Student: The target is a DUF2007 domain-containing protein from an Actinomycetes bacterium, possibly just one domain of it: MHVLGNLVSAALFNDRKKADDAWGILTEAGVPASVITDPGMLGKYELSVMVERDDLERAQELLAPLVAKEG

The starting binder is a nanobody: QVQLVESGGGLVQAGGSLRLSCGASGTIDSISLTGWYRQASGKQRELVASIYRIGIINYADSVKGRFTISRDNAKNTVYLQMNSLKPEDTAVYYCKATEHSYGKRYDYWGQGTQVTVSS

Predicted structure:
Amino acid sequence: MHVLGNLVSAALFNDRKKADDAWGILTEAGVPASVITDPGMLGKYELSVMVERDDLERAQELLAPLVAKEG
Amino acid sequence: QVQLVESGGGLVQAGGSLRLSCGASGTIDSISLTGWYRQASGKQRELVASIYRIGIINYADSVKGRFTISRDNAKNTVYLQMNSLKPEDTAVYYCKATEHSYGKRYDYWGQGTQVTVSS
């Protein structure tokens, strides 16, 4: 599930520590965020980092270094 | 609980160098961000440099090109290499560690170490 009301998923992780790192990056930059457990995408247990729709582009920019290291 | 111990402060002549160390102990696996702050007499505490667990680094404009933050994971230690020191760098330097875990944010501070840069 990528959308919850006015919240959208900025990133997906299967590792809690990485999701917490993402939340920390957003929080320190002043972007409100939350982490939810979501079985939706690909049928697997996932951790979704949720932000306000208006913050999505900024959140994705802030998280790019973390997502790039996801390999 | 996380315990932080700073070292490396002291008196140095302008143009000189110092390396500050911040050793961490306790439940350090949860620390996601470590940074150095400084407070000069009569001024507000300000961020100097920070390093995320994932390697993202930030510097205050006033120290860019002169100061370098780094981390030694084997020793659980974060360093601040301070080169080309100026009298304006005189301050108490504090290590701060931040935990970001399960939607909660916890800060831990060291006791501070004095850096004095003489003309």

Where do they meet?

Tutor: Mostly along the target's helices. Numbering each chain sequentially, the binder's Leu33 in CDR1 rests against target Glu28. In CDR2, Tyr52, Ile54 and Ile56 cover target Ile25, Leu66 and Pro65, while Arg53 pairs with target Asp21. In CDR3, His100 and Arg105 engage target Trp23 and Glu28, and Tyr102 meets target Arg16 and Asp20. These structures and all the effects we discuss are computed predictions, plausible but unverified by experiment.

Student: Each round is compared with the reference, the best design so far. What does Y102W do in round one?

Tutor: It is expected to hurt. Binder Tyr102 lies against target Arg16 and makes a backbone hydrogen bond to Asp20. With the larger tryptophan, the complex has no reliable predicted arrangement, so the contacts cannot say why.

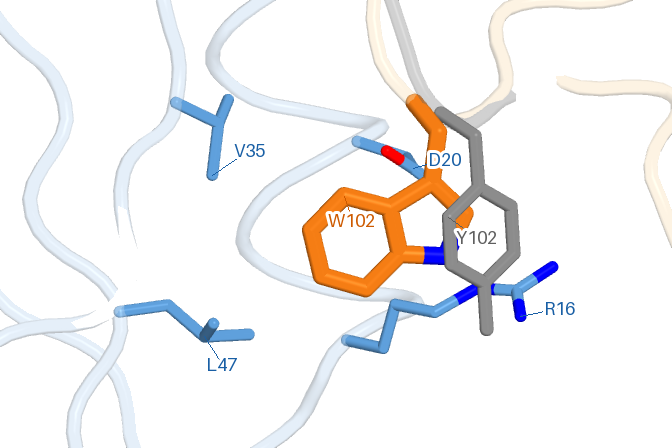
Y102W near target Arg16, Asp20, Val35 and Leu47, with the old side chain gray, the new one orange and target residues blue. Each close-up shows one of several predicted models, with close polar atoms joined by dashes; only those that persist from model to model count as bonds in the text.

Student: And T98S, also in CDR3?

Tutor: This should hurt badly. Binder Thr98 only grazes target Glu28, yet serine leaves the binder's placement uncertain. Threonine's extra methyl group may support the loop's shape.

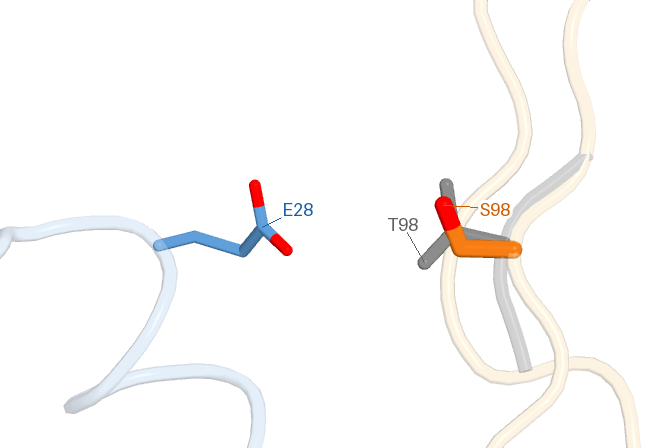
T98S overlaid on the reference pose, beside target Glu28.

Student: What about Y102D?

Tutor: It is expected to hurt a great deal, and no dependable pose emerges. Aspartate removes the ring from target Arg16 and puts a negative charge near target Asp20, which may repel it.

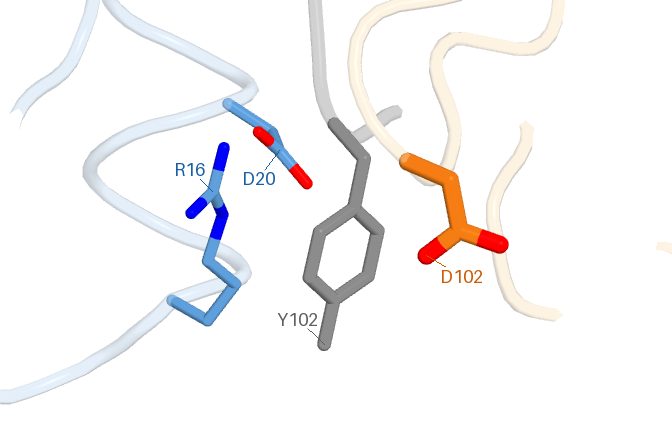
Y102D overlaid on the reference pose, with target Arg16 and Asp20.

Student: How does I54N fare in CDR2?

Tutor: The prediction is that it hurts severely. Binder Ile54 sits against target Asp21 and Leu66, with a backbone hydrogen bond to Lys69. The variant cannot be placed reliably, perhaps because a polar amide is a poor partner for that leucine.

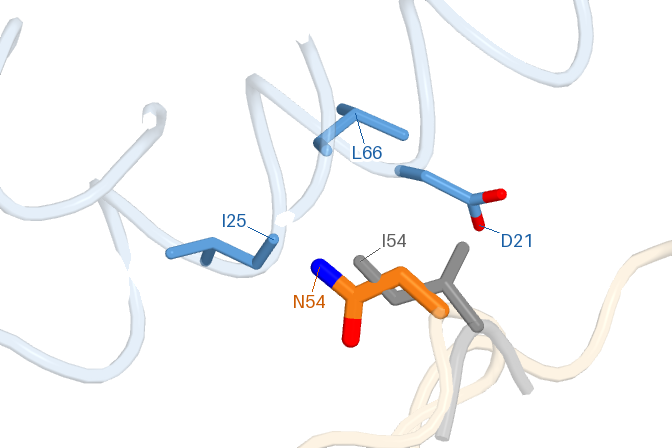
I54N overlaid on the reference pose, with target Asp21, Ile25 and Leu66.

Student: Round five is Y52N. What happens?

Tutor: It is expected to hurt greatly. The ring of binder Tyr52 covers target Ile25, whereas asparagine gives no settled pose. It is probably too small and polar for that hydrophobic surface.

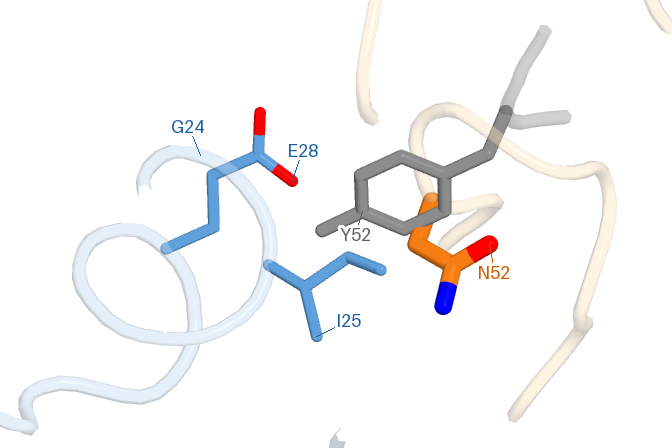
Y52N with target Gly24, Ile25 and Glu28.

Student: And D29Y, in CDR1?

Tutor: That should also hurt badly. Binder Asp29 only brushes target Lys17, and with tyrosine the docking becomes uncertain. Lost charge attraction or added bulk could matter, but so faint a contact explains little.

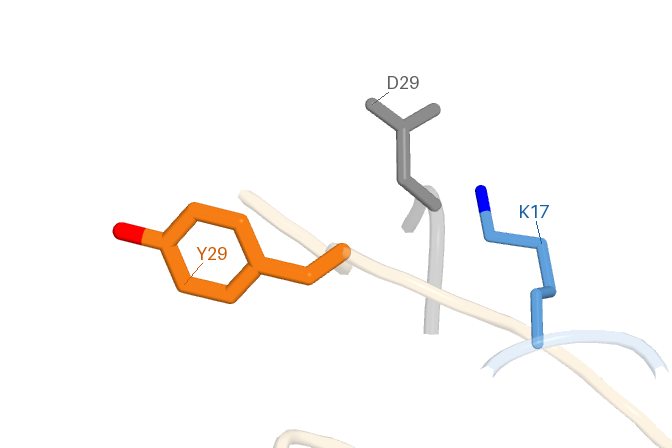
D29Y overlaid on the reference pose, near target Lys17.

Student: What does Y52R do?

Tutor: Arginine is expected to hurt considerably, and its contacts cannot be assigned with confidence. A flexible, charged side chain presumably covers target Ile25 less well than the ring, even with acidic target residues nearby.

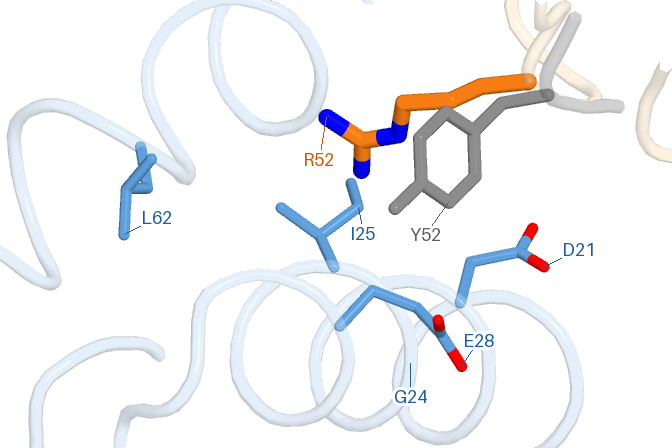
Y52R overlaid on the reference pose, with target Asp21, Gly24, Ile25 and Glu28.

Student: And Y52F?

Tutor: This substitution is expected to help, and it becomes the reference. Where tyrosine meets target Ile25, Phe52 lies across Gly24, Ile25 and Glu28, and binder Ile54 now reaches Ile25 too. Losing the hydroxyl may let the ring settle closer to the helix, where target Gly24 has no side chain in the way.

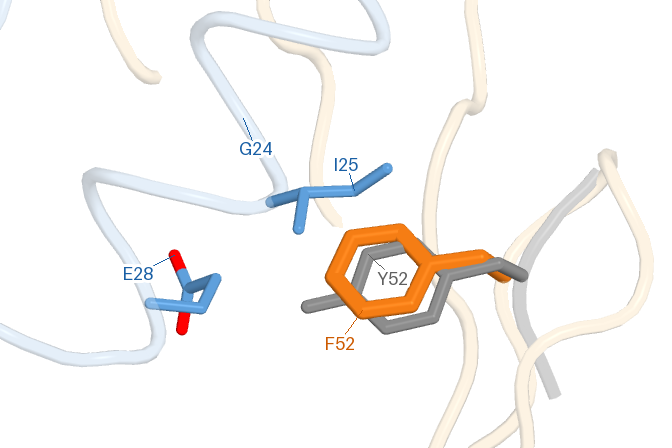
Y52F with target Gly24, Ile25 and Glu28.

Student: Round nine combines F52L and S101W. What follows?

Tutor: Together they are predicted to hurt severely, leaving no trustworthy pose. Leucine lacks the flat ring that spans target Gly24, Ile25 and Glu28. Tryptophan adds bulk where binder Ser101 just skims target Asp20 and Trp23. Either could be responsible.

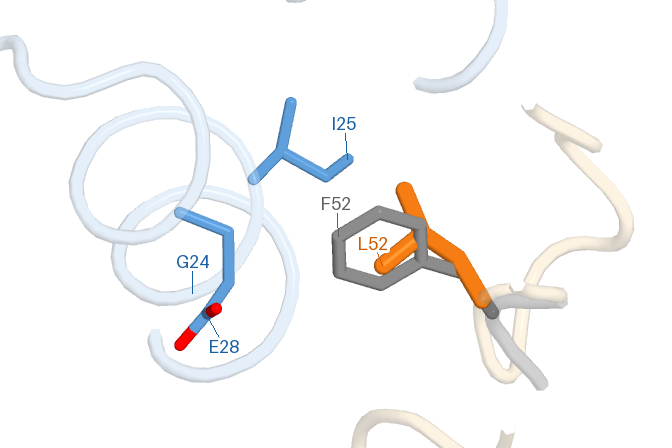
F52L overlaid on the reference pose, with target Gly24, Ile25 and Glu28.

Student: What about S101T with R105G?

Tutor: The pair is expected to hurt. Binder Thr101, like serine, hardly touches target Asp20 and Trp23. Gly105, however, loses arginine's salt bridge to target Glu28 and most of its contact with Trp23. That loss is the likelier cause, though the round does not separate the two.

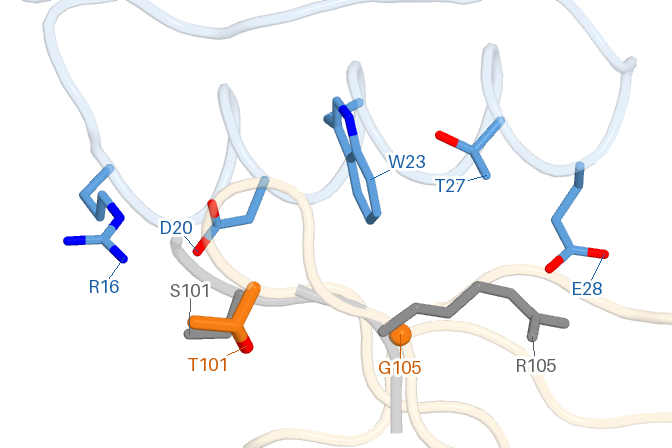
S101T and R105G with target Arg16, Asp20, Trp23 and Glu28.

Student: How does Y102S compare?

Tutor: It should make little difference, so the reference stays. Serine gives up the packing against target Arg16 but keeps the backbone hydrogen bond to Asp20. The tyrosine ring seems dispensable in this design.

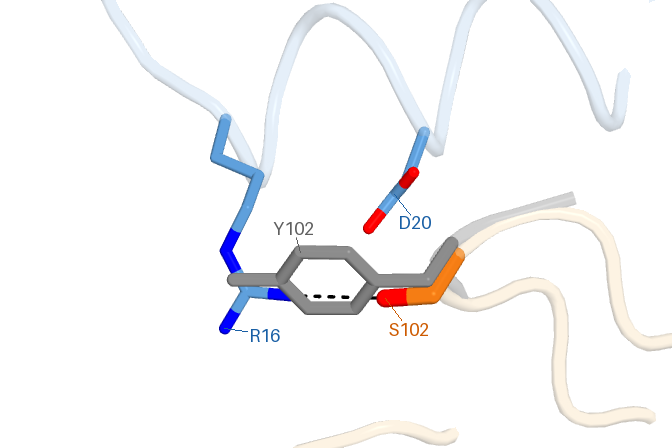
Y102S with target Arg16 and Asp20.

Student: And D29E together with Y102G?

Tutor: No real change is expected, and neither is kept. Binder Glu29 preserves the negative charge and the faint contact with target Lys17. Gly102 loses the packing on target Arg16 but still bonds to Asp20, as a backbone interaction needs no side chain.

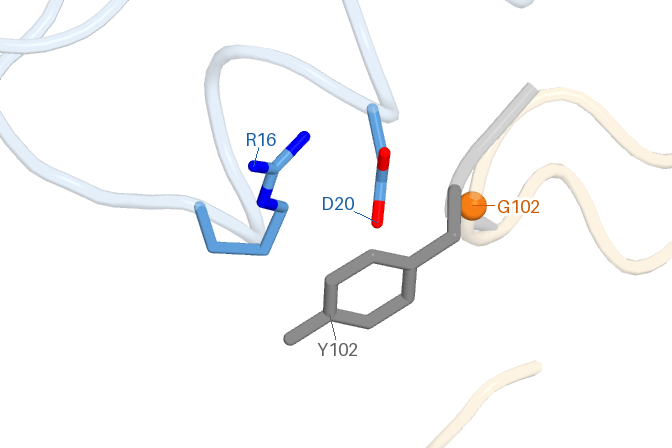
Y102G with target Arg16 and Asp20.

Student: Round thirteen is R53W, in CDR2. What is the effect?

Tutor: It is expected to hurt a great deal. Binder Arg53 lies against target Lys17 and Asp21, forming a salt bridge with the latter. Tryptophan removes the like-charge pairing with Lys17 but also the bridge, and yields no reliable pose. The bridge may outweigh the repulsion, or the ring may not fit.

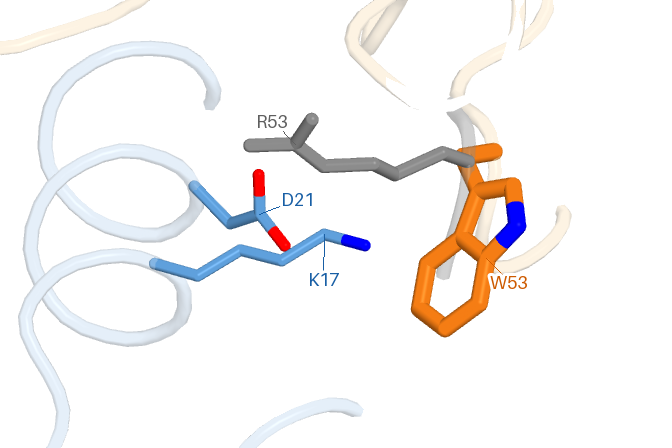
R53W with target Lys17 and Asp21.

Student: What do L33N and F52K do together?

Tutor: They should hurt badly. Binder Leu33 rests on target Glu28, and Phe52 on Gly24, Ile25 and Glu28, but the variant's placement is unresolved. Making both positions polar probably spoils this packing, although their shares are unknown.

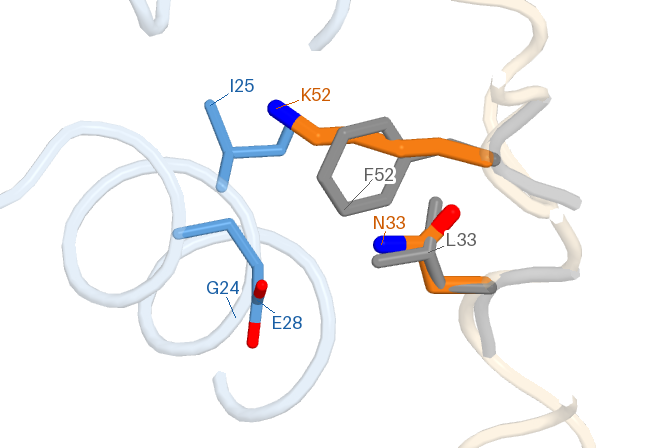
L33N and F52K overlaid on the reference pose, with target Gly24, Ile25 and Glu28.

Student: And S101F with R105P?

Tutor: This pair is expected to hurt greatly, with no dependable pose. Proline cannot reproduce arginine's salt bridge to target Glu28 and may bend CDR3 away from target Trp23. Phenylalanine might also crowd serine's spot beside target Asp20 and Trp23.

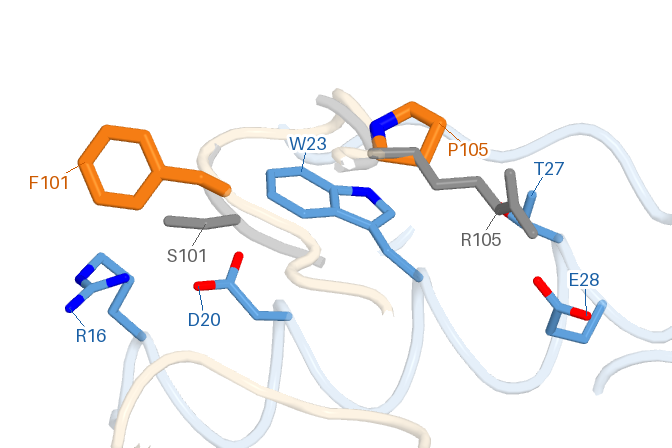
S101F and R105P with target Arg16, Asp20, Trp23 and Glu28.

Student: What about G103N, in CDR3?

Tutor: It is expected to help, and joins Y52F in the reference. Binder Gly103 only brushes target Arg16, Asp20 and Trp23. Asn103 reaches a target strand, resting against Ser34 and Val35 and hydrogen bonding to the Val35 backbone. An amide suits exposed backbone groups, which plausibly explains the gain.

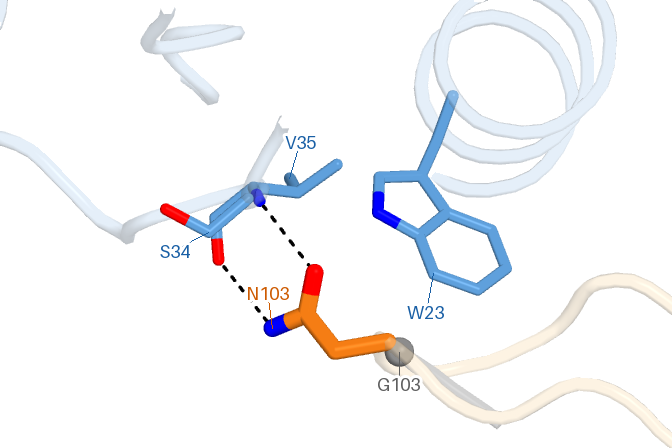
G103N with target Trp23, Ser34 and Val35.

Student: Round seventeen pairs I28T with Y102W. How does that fare?

Tutor: The combination is expected to help, and both are carried forward. Binder position 28, in CDR1, has no stable target contact before or after. Trp102 keeps tyrosine's contacts with target Arg16 and Asp20 and adds hydrophobic Val35 and Leu47, while binder Ser101 gains a hydrogen bond to Arg16.

Y102W alone is predicted to hurt the starting design, so context appears to matter. Asn103 might position the loop for the larger ring, but Phe52 or Thr28 could also contribute.

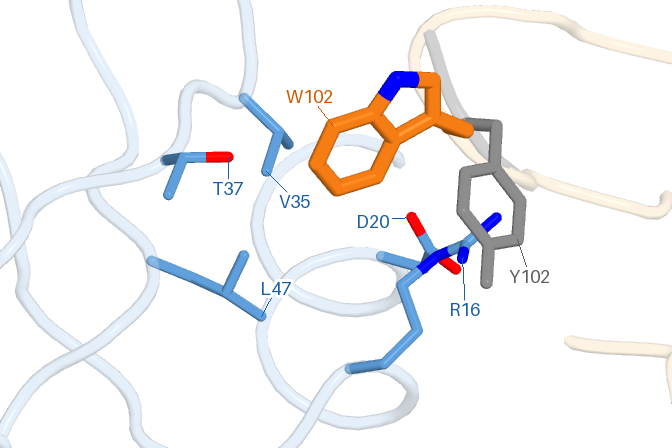
Y102W with target Arg16, Asp20, Val35, Thr37 and Leu47.

Student: And F52M with R53L?

Tutor: These are expected to hurt severely, so the reference stands. Methionine removes the ring over target Gly24, Ile25 and Glu28, and leucine cannot form the salt bridge to target Asp21. No reliable pose remains, and either loss could account for it.

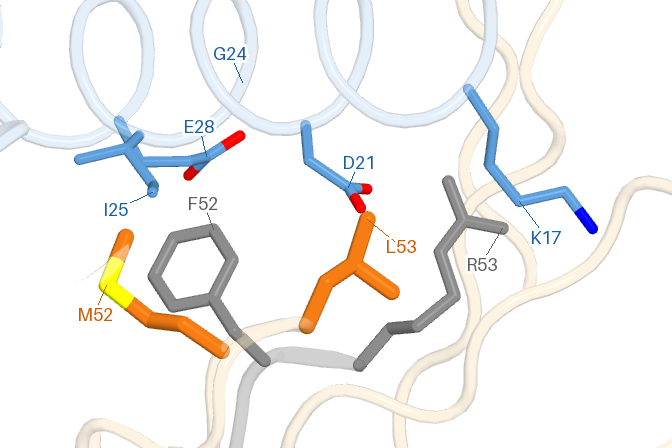
F52M and R53L overlaid on the reference pose, with target Lys17, Asp21, Gly24, Ile25 and Glu28.

Student: Which design is best overall?

Tutor: The one carrying I28T, Y52F, Y102W and G103N. Together they are expected to help greatly relative to the start, and the interface is predicted with confidence. Its sequence is: QVQLVESGGGLVQAGGSLRLSCGASGTTDSISLTGWYRQASGKQRELVASIFRIGIINYADSVKGRFTISRDNAKNTVYLQMNSLKPEDTAVYYCKATEHSWNKRYDYWGQGTQVTVSS

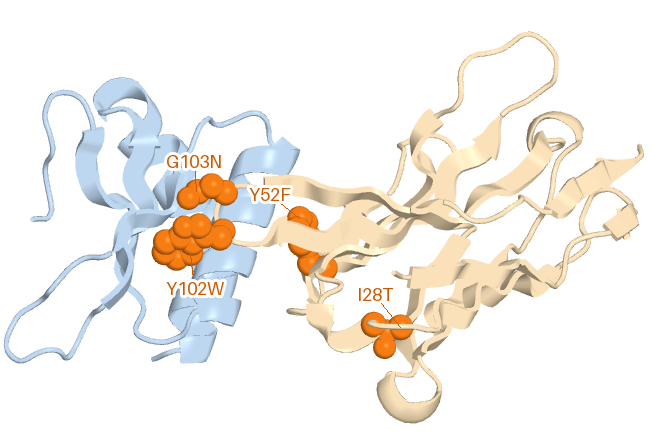
The final complex, with the target pale blue, the binder pale orange and side chains that differ from the start as orange spheres.

Student: So what does this target want from a binder?

Tutor: The predictions favor hydrophobic packing on the helices, flanked by salt bridges. Binder Phe52, the best residue tried there, covers target Gly24, Ile25 and Glu28, with binder Leu33, Ile54 and Ile56 extending the patch. Binder Arg53 and Arg105 pair with target Asp21 and Glu28, and binder His100 lies on target Trp23 and bonds to Glu28.

They also favor a CDR3 that reaches the strands, with an amide at binder position 103 bonding to the backbone of target Val35. Binder position 102 tolerates small neutral residues that keep the backbone bond to target Asp20, while tryptophan is favored only alongside the other retained substitutions.

The predictions argue against polar replacements at binder positions 52 and 54, aspartate at 102, and losing either arginine. Bulk at 101 is suspect, though it appears only in paired substitutions. Lightly contacting positions also call for care, since both T98S and D29Y are expected to hurt badly.